# Fitting a helical minibinder to a DUF4426 domain-containing protein

This site on a DUF4426 domain-containing protein posed a problem of mixed chemistry. Aromatic and aliphatic side chains lay among polar and charged groups, so a binder had to cover greasy surface without depriving those groups of partners as it displaced water.

The target sequence: MTIHSRNHWQAILSLACLILFASQSHADSKDFGEFEVHWSVFPSTFLAPEIARENNLNRSRGIGIVNISIMRETEDGGLEPVSGQVEGKVMNDIQQARFLAFRRIQEGNAVYFIAEYQYSNAELMTFQITTRPTGARQDLPIRFTHTLFND

The starting design, a 91-residue minibinder: NEPPPLSRGDYILFLRVMDIKLTQPAKELAADPDITEEQFVDKMIDGMYDTIENEPALRAMKPSYLKYLEDNEDNFRRYLAQKYKYSKAQQ

Folding the sequences together gives this model.
Amino acid sequence: MTIHSRNHWQAILSLACLILFASQSHADSKDFGEFEVHWSVFPSTFLAPEIARENNLNRSRGIGIVNISIMRETEDGGLEPVSGQVEGKVMNDIQQARFLAFRRIQEGNAVYFIAEYQYSNAELMTFQITTRPTGARQDLPIRFTHTLFND
Amino acid sequence: NEPPPLSRGDYILFLRVMDIKLTQPAKELAADPDITEEQFVDKMIDGMYDTIENEPALRAMKPSYLKYLEDNEDNFRRYLAQKYKYSKAQQ
Repeated sequence: MTIHSRNHWQAILSLACLILFASQSHADSKDFGEFEVHWSVFPSTFLAPEIARENNLNRSRGIGIVNISIMRETEDGGLEPVSGQVEGKVMNDIQQARFLAFRRIQEGNAVYFIAEYQYSNAELMTFQITTRPTGARQDLPIRFTHTLFND
Repeated sequence: NEPPPLSRGDYILFLRVMDIKLTQPAKELAADPDITEEQFVDKMIDGMYDTIENEPALRAMKPSYLKYLEDNEDNFRRYLAQKYKYSKAQQ
């Protein structure tokens, strides 16, 4: 379906609301033609202790989690998650960098990537991450900043 | 009669949805020069509850998400208060 189609269905309008929200230039996603890369960052302490323990995640005041999802446009105009490779680093405001050790998680049809990183309260962190969807011929690089709090 | 437990994926979905739905409202609230910390935190917490009530992606586990938010509301309030203070210091 082209974006200039004059014929709209209610299901398309509902999906367009979600797409418009995500495409409002928030630091949560980036388009790469048929692919979109989505990210989110949160403190590890937001996970329940038993969930962190059962999944070998370190729940600590100084540890944050970055989540990456690679999405592909379907011919029906929706998005589906796809597997691939994710690499990257995180840098503090004095350019000290550490590599991110991403784990791929597959839960049914859902696939996403998580990595842990260390941070200090209110520290502005810069993420430089490269994704490569399975079968893609080009890397999909993203760069974003995020600040977490733990006082 | 306890709601079903949340999986790792359920937590990540919840937090991702909250980032998507609440990042812009948080910026708009913090930009108001008259907003107090208490008002900011109250409105953000209300937004999280409204998101659980209204987002289709969260519907299947809604009772569990409500319990999670209720059980951890003080932690989220403390986090949001820090976000408010940081946002005001940057103005």

The binder met the target through its first and third helices. All structures were computed, and every statement about binding is a prediction drawn from a modelled interface, not a measurement. Each variant carried one substitution in the binder and was compared with the baseline, the best design up to that point.

## Isoleucine 12 to glycine

Ile12, in the binder's first helix, rested against the target's Phe42, Asn67 and Tyr112. With glycine in its place, the variant was predicted to bind far worse and was set aside. It could not be placed reliably on the target. Glycine has no side chain and favors flexibility, so it probably both emptied a packed space and loosened the helix.

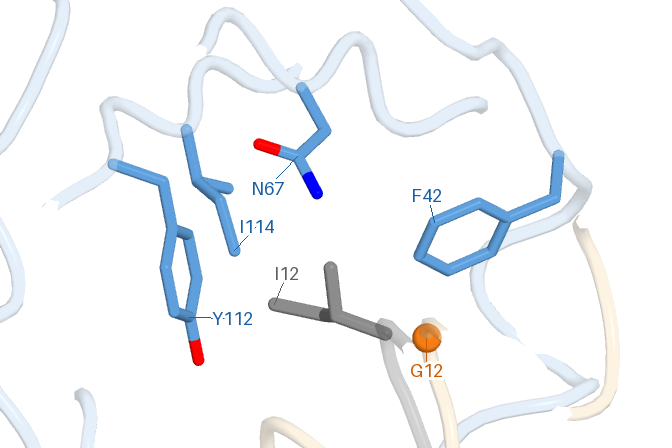
Isoleucine 12 to glycine, with the old side chain in gray, the new residue in orange, and target Phe42, Asn67, Tyr112 and Ile114 in blue. Throughout, dashed lines are the polar contacts of just the one model drawn; a bond that most other predictions lack is treated as absent in the text.

## Glutamine 82 to lysine

In the third helix, Gln82 touched the target's Phe149 and Asp151 and hydrogen-bonded to its backbone at Asn150 and Asp151. Lysine came out behind in the prediction, leaving the starting design as the baseline. In a shifted pose, it kept both neighbors and formed a salt bridge with Asp151, but lost the backbone bonds. The charge pair and some new contacts elsewhere apparently did not compensate in this setting.

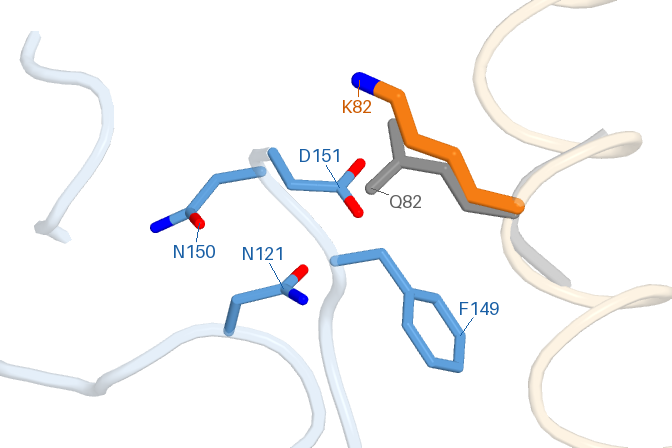
Glutamine 82 to lysine, beside target Asn121, Phe149, Asn150 and Asp151.

## Leucine 15 to phenylalanine

Leu15, in the first helix, lay against the target's Phe42 and Phe46. Phenylalanine was predicted to boost binding greatly, and this variant became the baseline. The new ring met the same partners, while the binder shifted, separating its Tyr11 from target Ala48 and its Gln24 from target His26. Aromatic rings can nest well together, but the contacts alone did not establish why the gain was so large.

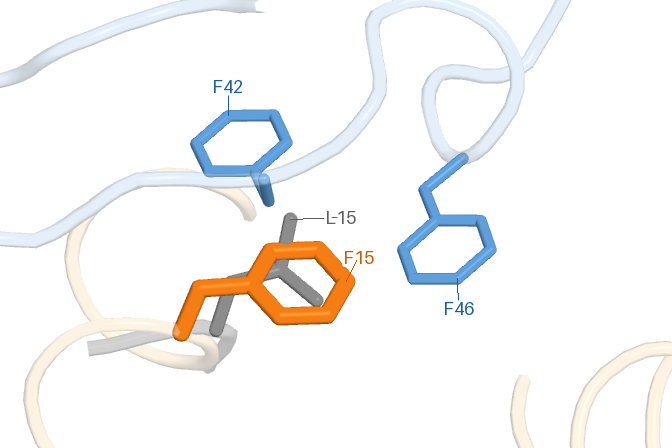
Leucine 15 to phenylalanine, with target Phe42 and Phe46.

## Asparagine 75 to glutamine

Asn75, in the third helix, had no consistent contact with the target. Lengthening it to glutamine was predicted to be neutral, and the substitution was not kept. Gln75 reached the target's Phe46 and hydrogen-bonded to the Thr45 backbone, while binder Arg8 gained a hydrogen bond to target Tyr112. Such bonds may merely have replaced those otherwise made with water.

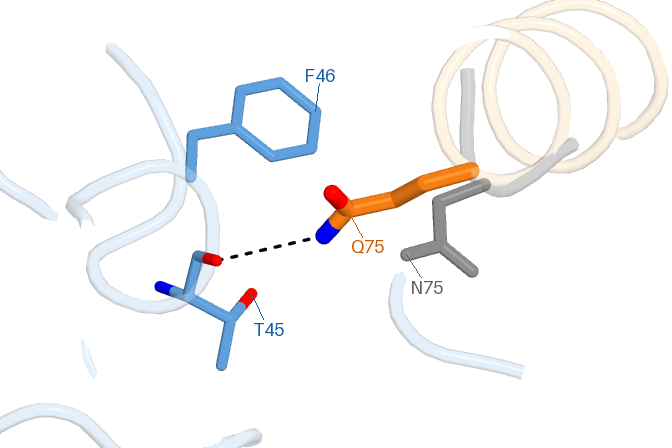
Asparagine 75 to glutamine, near target Thr45 and Phe46.

## Tyrosine 79 to isoleucine

A turn further along, the binder's Tyr79 sat among the target's Pro43, Phe46 and Phe149. Isoleucine was predicted to diminish binding severely, so tyrosine stayed. No dependable arrangement of the complex emerged. A shorter, branched side chain probably could not span these target residues as the broad ring had.

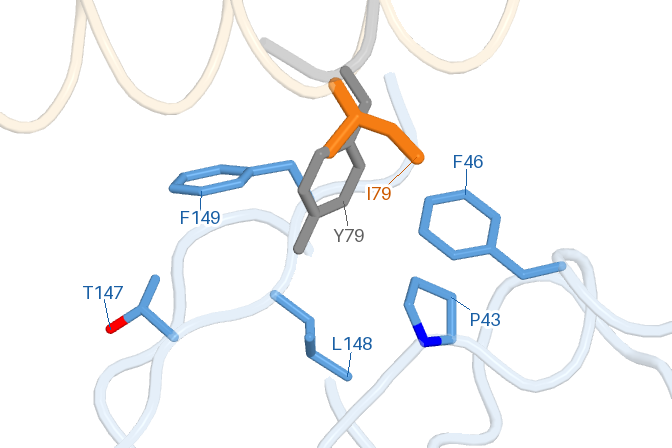
Tyrosine 79 to isoleucine, with the variant laid onto the earlier pose beside target Pro43, Phe46 and Phe149.

## Tyrosine 11 to isoleucine

Tyr11, in the first helix, covered the target's Leu47 and Ile51. The isoleucine variant came out far behind in the prediction and was dropped. Ile11 still touched Leu47 but no longer reached Ile51, and binder Arg16 lost its hydrogen bond to target Ser69, although binder Arg8 gained one to target Tyr112. Hydrophobic character without the ring's reach seemed insufficient.

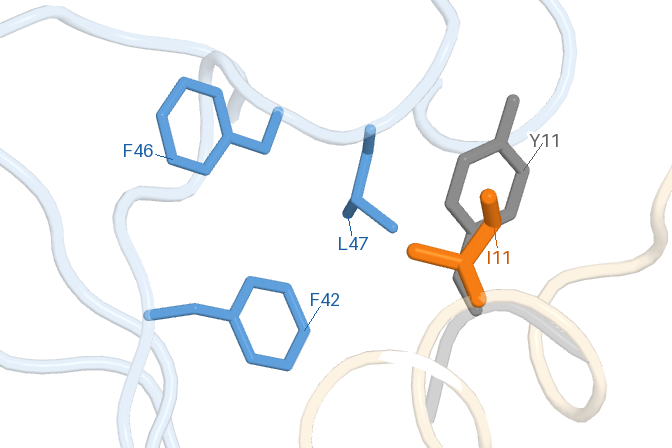
Tyrosine 11 to isoleucine, with the old binder laid onto the new pose beside target Phe42, Phe46 and Leu47.

## Phenylalanine 76 to tyrosine

Phe76, in the third helix, leaned on the target's Phe46. Adding a hydroxyl to make tyrosine left predicted binding about the same, and the baseline stood. The ring still met Phe46, while binder Arg8 gained a hydrogen bond to target Tyr112 and binder Tyr11 regained target Ala48. The hydroxyl found no bonding partner on the target, suggesting that both rings did the same job.

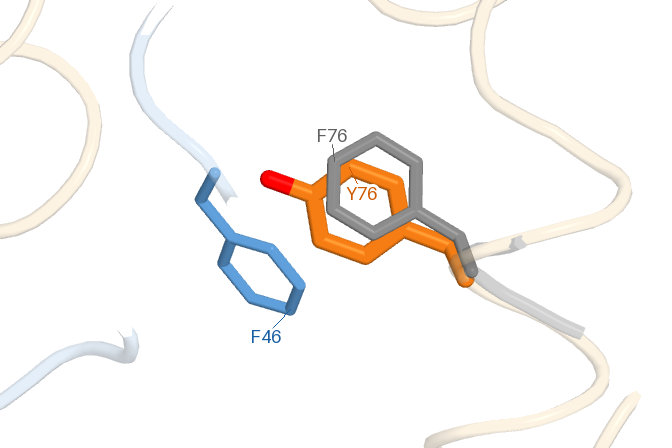
Phenylalanine 76 to tyrosine, next to target Phe46.

## Glycine 9 to histidine

Gly9, early in the first helix, only grazed the target's Glu107 and Tyr112. Histidine came out level in the prediction and was not carried forward. It contacted the target's Ala110 and Tyr112, and binder Thr23 gained a hydrogen bond to target Asp28. There seemed to be room for a side chain here, but little reward for filling it.

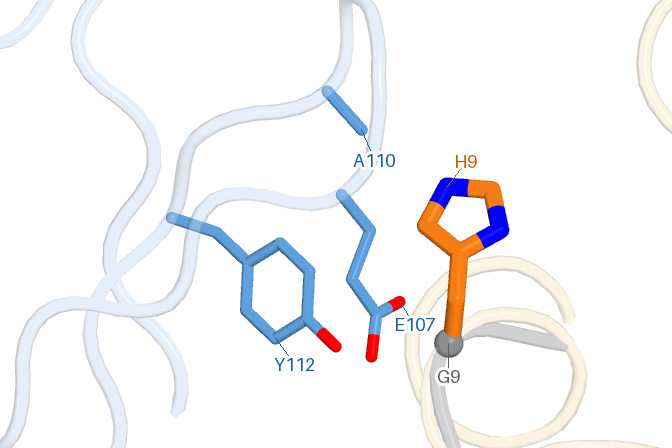
Glycine 9 to histidine, with the old binder laid onto the new pose near target Glu107, Ala110 and Tyr112.

## Isoleucine 12 to proline

The binder's Ile12, still seated against target Phe42, Asn67 and Tyr112, was next replaced by proline. The substitution was predicted to be strongly deleterious and was discarded. As with glycine, the binder's placement became uncertain. Proline lacks the backbone amide hydrogen that helical bonding uses and cannot project as isoleucine does, so both helix and packing may have suffered.

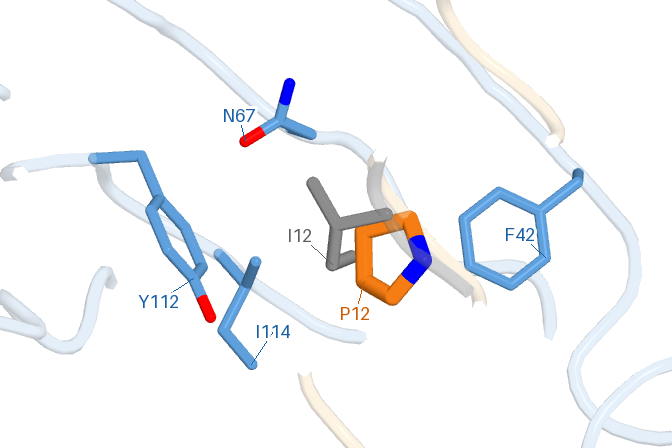
Isoleucine 12 to proline, with the variant laid onto the earlier pose beside target Phe42, Asn67, Tyr112 and Ile114.

## Arginine 8 to leucine

Arg8, at the start of the first helix, touched the target's Asn55 and Ile105, hydrogen-bonded to Asn55 and formed a salt bridge with Glu107. It also lay near the like charge of target Arg103. The leucine variant was predicted to bind better and became the baseline, with Phe15 retained.

In a shifted pose, Leu8 nestled among the target's Leu47, Ile51, Asn55 and Ile105. Target Glu107 now hydrogen-bonded to binder Ser7 and the backbone of Leu8 and Gly9, while binder Arg16 traded its bond with target Ser69 for one to the backbone of target Asp28. Leucine probably suited these largely nonpolar surroundings and relieved the repulsion, without leaving Glu107 unpartnered.

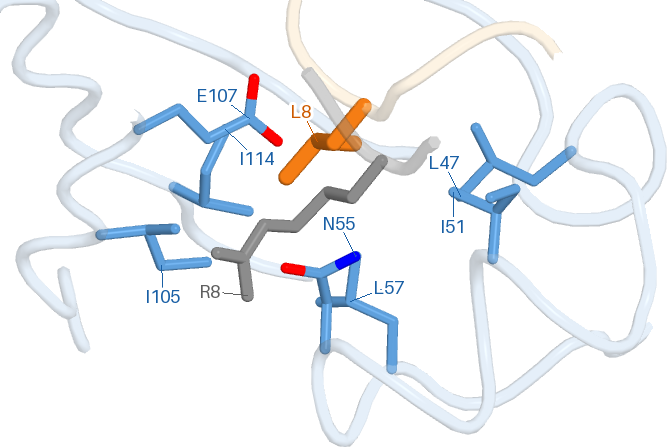
Arginine 8 to leucine, among target Leu47, Ile51, Asn55, Ile105 and Glu107.

## Glutamine 82 to asparagine

The binder's Gln82 still touched target Phe149 and Asp151 and bonded to the backbone of Asn150 and Asp151. Shortening it to asparagine was predicted to be neutral, so glutamine remained. Asn82 kept the Phe149 contact and hydrogen-bonded to target Asn121 instead, while binder Arg16 gained a backbone hydrogen bond with target Ser40. One set of polar contacts plausibly stood in for another.

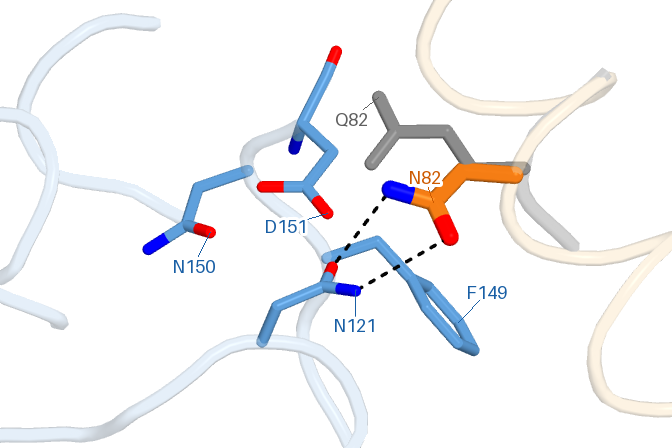
Glutamine 82 to asparagine, with target Asn121, Phe149, Asn150 and Asp151.

## Tyrosine 68 to arginine

Tyr68, in the third helix, hydrogen-bonded to the backbone of the target's Phe46. The arginine variant was predicted to bind far worse and was not kept. That bond disappeared, and Arg68 paired with target Glu107 as the binder moved. Among other changes, binder Arg59 formed a salt bridge with target Glu36, and binder Asp19 and Thr23 left target Asp28 and His26. Tyrosine may have held an orientation worth more than the new charge pairs.

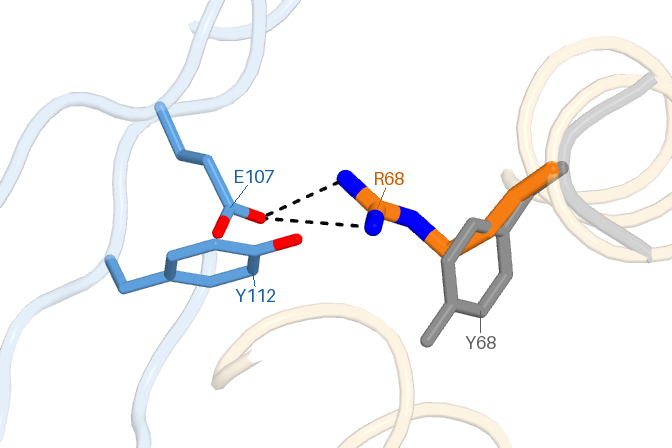
Tyrosine 68 to arginine, with the old binder laid onto the new pose near target Glu107 and Tyr112.

## Threonine 51 to valine

Thr51, in the second helix, made no lasting contact with the target. Valine left predicted binding essentially unchanged, and the baseline held. Val51 also stayed clear of the target, though binder Arg16 gained a backbone hydrogen bond with target Ser40. A swap of similar shapes away from the interface probably had little to act on.

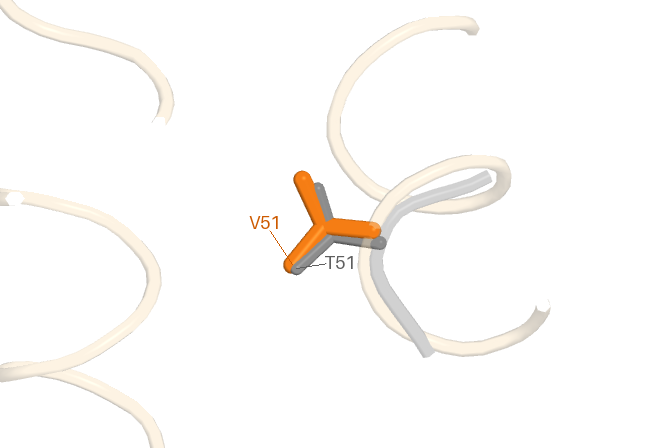
Threonine 51 to valine, with no target residue near enough to draw.

## Glutamine 82 to lysine, alongside Leu8 and Phe15

Lysine again replaced the binder's Gln82, which touched target Phe149 and Asp151 and bonded to the nearby backbone. This time the variant came out about even in the prediction, and it was not adopted. Lys82 contacted the target's Phe149, Asn150 and Asp151, again exchanging backbone bonds for a salt bridge with Asp151, while binder Thr23 lost touch with target His26. The cost of that exchange seemed to depend on the rest of the interface.

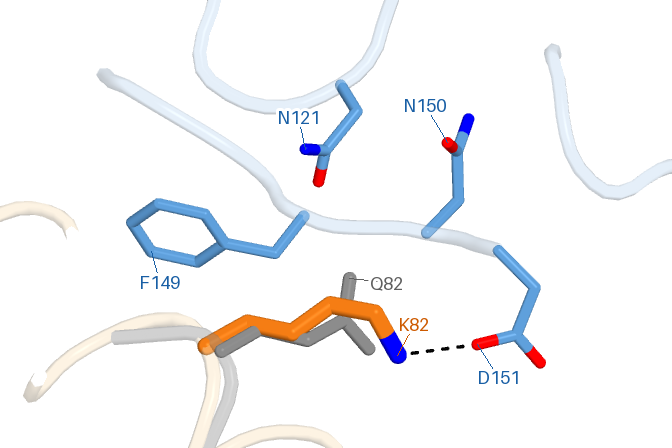
Glutamine 82 to lysine, near target Asn121, Phe149, Asn150 and Asp151.

## Phenylalanine 15 to asparagine

The binder's Phe15 lay against the target's Phe42 and Phe46. With small, polar asparagine there, the variant was predicted to bind about as well, and the baseline kept phenylalanine. Asn15 touched only Phe42, and binder Thr23 parted from target His26. The contacts did not explain this tolerance, which argued against attributing the earlier gain over leucine simply to aromatic packing.

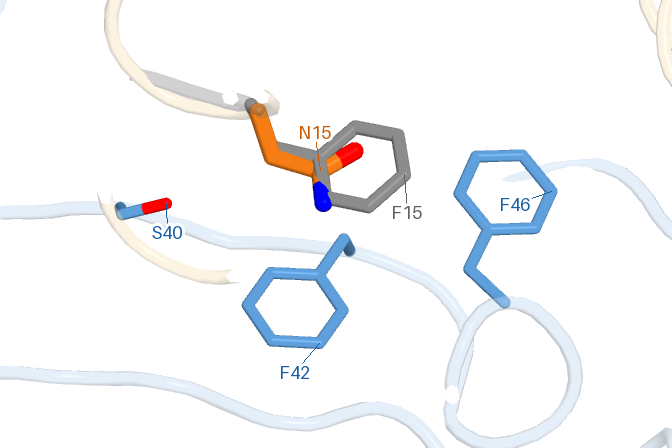
Phenylalanine 15 to asparagine, with target Ser40, Phe42 and Phe46.

## What the predictions favored

The best design carried leucine 15 to phenylalanine and arginine 8 to leucine. It was predicted to bind far better than the start, with a confidently modelled interface.

Its sequence: NEPPPLSLGDYILFFRVMDIKLTQPAKELAADPDITEEQFVDKMIDGMYDTIENEPALRAMKPSYLKYLEDNEDNFRRYLAQKYKYSKAQQ

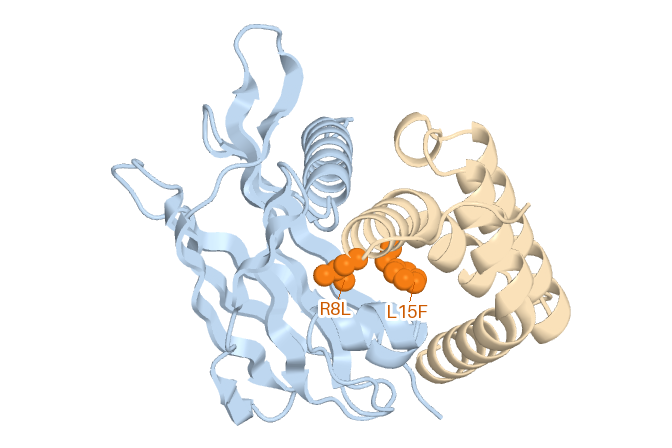
The final complex, with the target in pale blue, the binder in pale orange and the side chains that differ from the start as orange spheres.

On the binder's first helix, the predictions favored nonpolar leucine at position 8, facing target Leu47, Ile51 and Ile105, with nearby hydrogen-bond donors for Glu107. They also favored tyrosine's reach at 11 and isoleucine's bulk at 12. At 15, phenylalanine was preferred to leucine, although asparagine matched it in a later baseline.

On the third helix, they favored Tyr68 bonding to the target's backbone and Tyr79 spanning its Pro43, Phe46 and Phe149. Either phenylalanine or tyrosine served at 76, and either amide side chain at 82. The changes to avoid were glycine or proline at 12, isoleucine at 11 or 79, and arginine at 68. Added contacts at 9 and 75 and a salt bridge at 82 brought no predicted gain. Overall, the predictions favored a binder that covered the target's hydrophobic side chains from intact helices while keeping the neighboring polar groups partnered.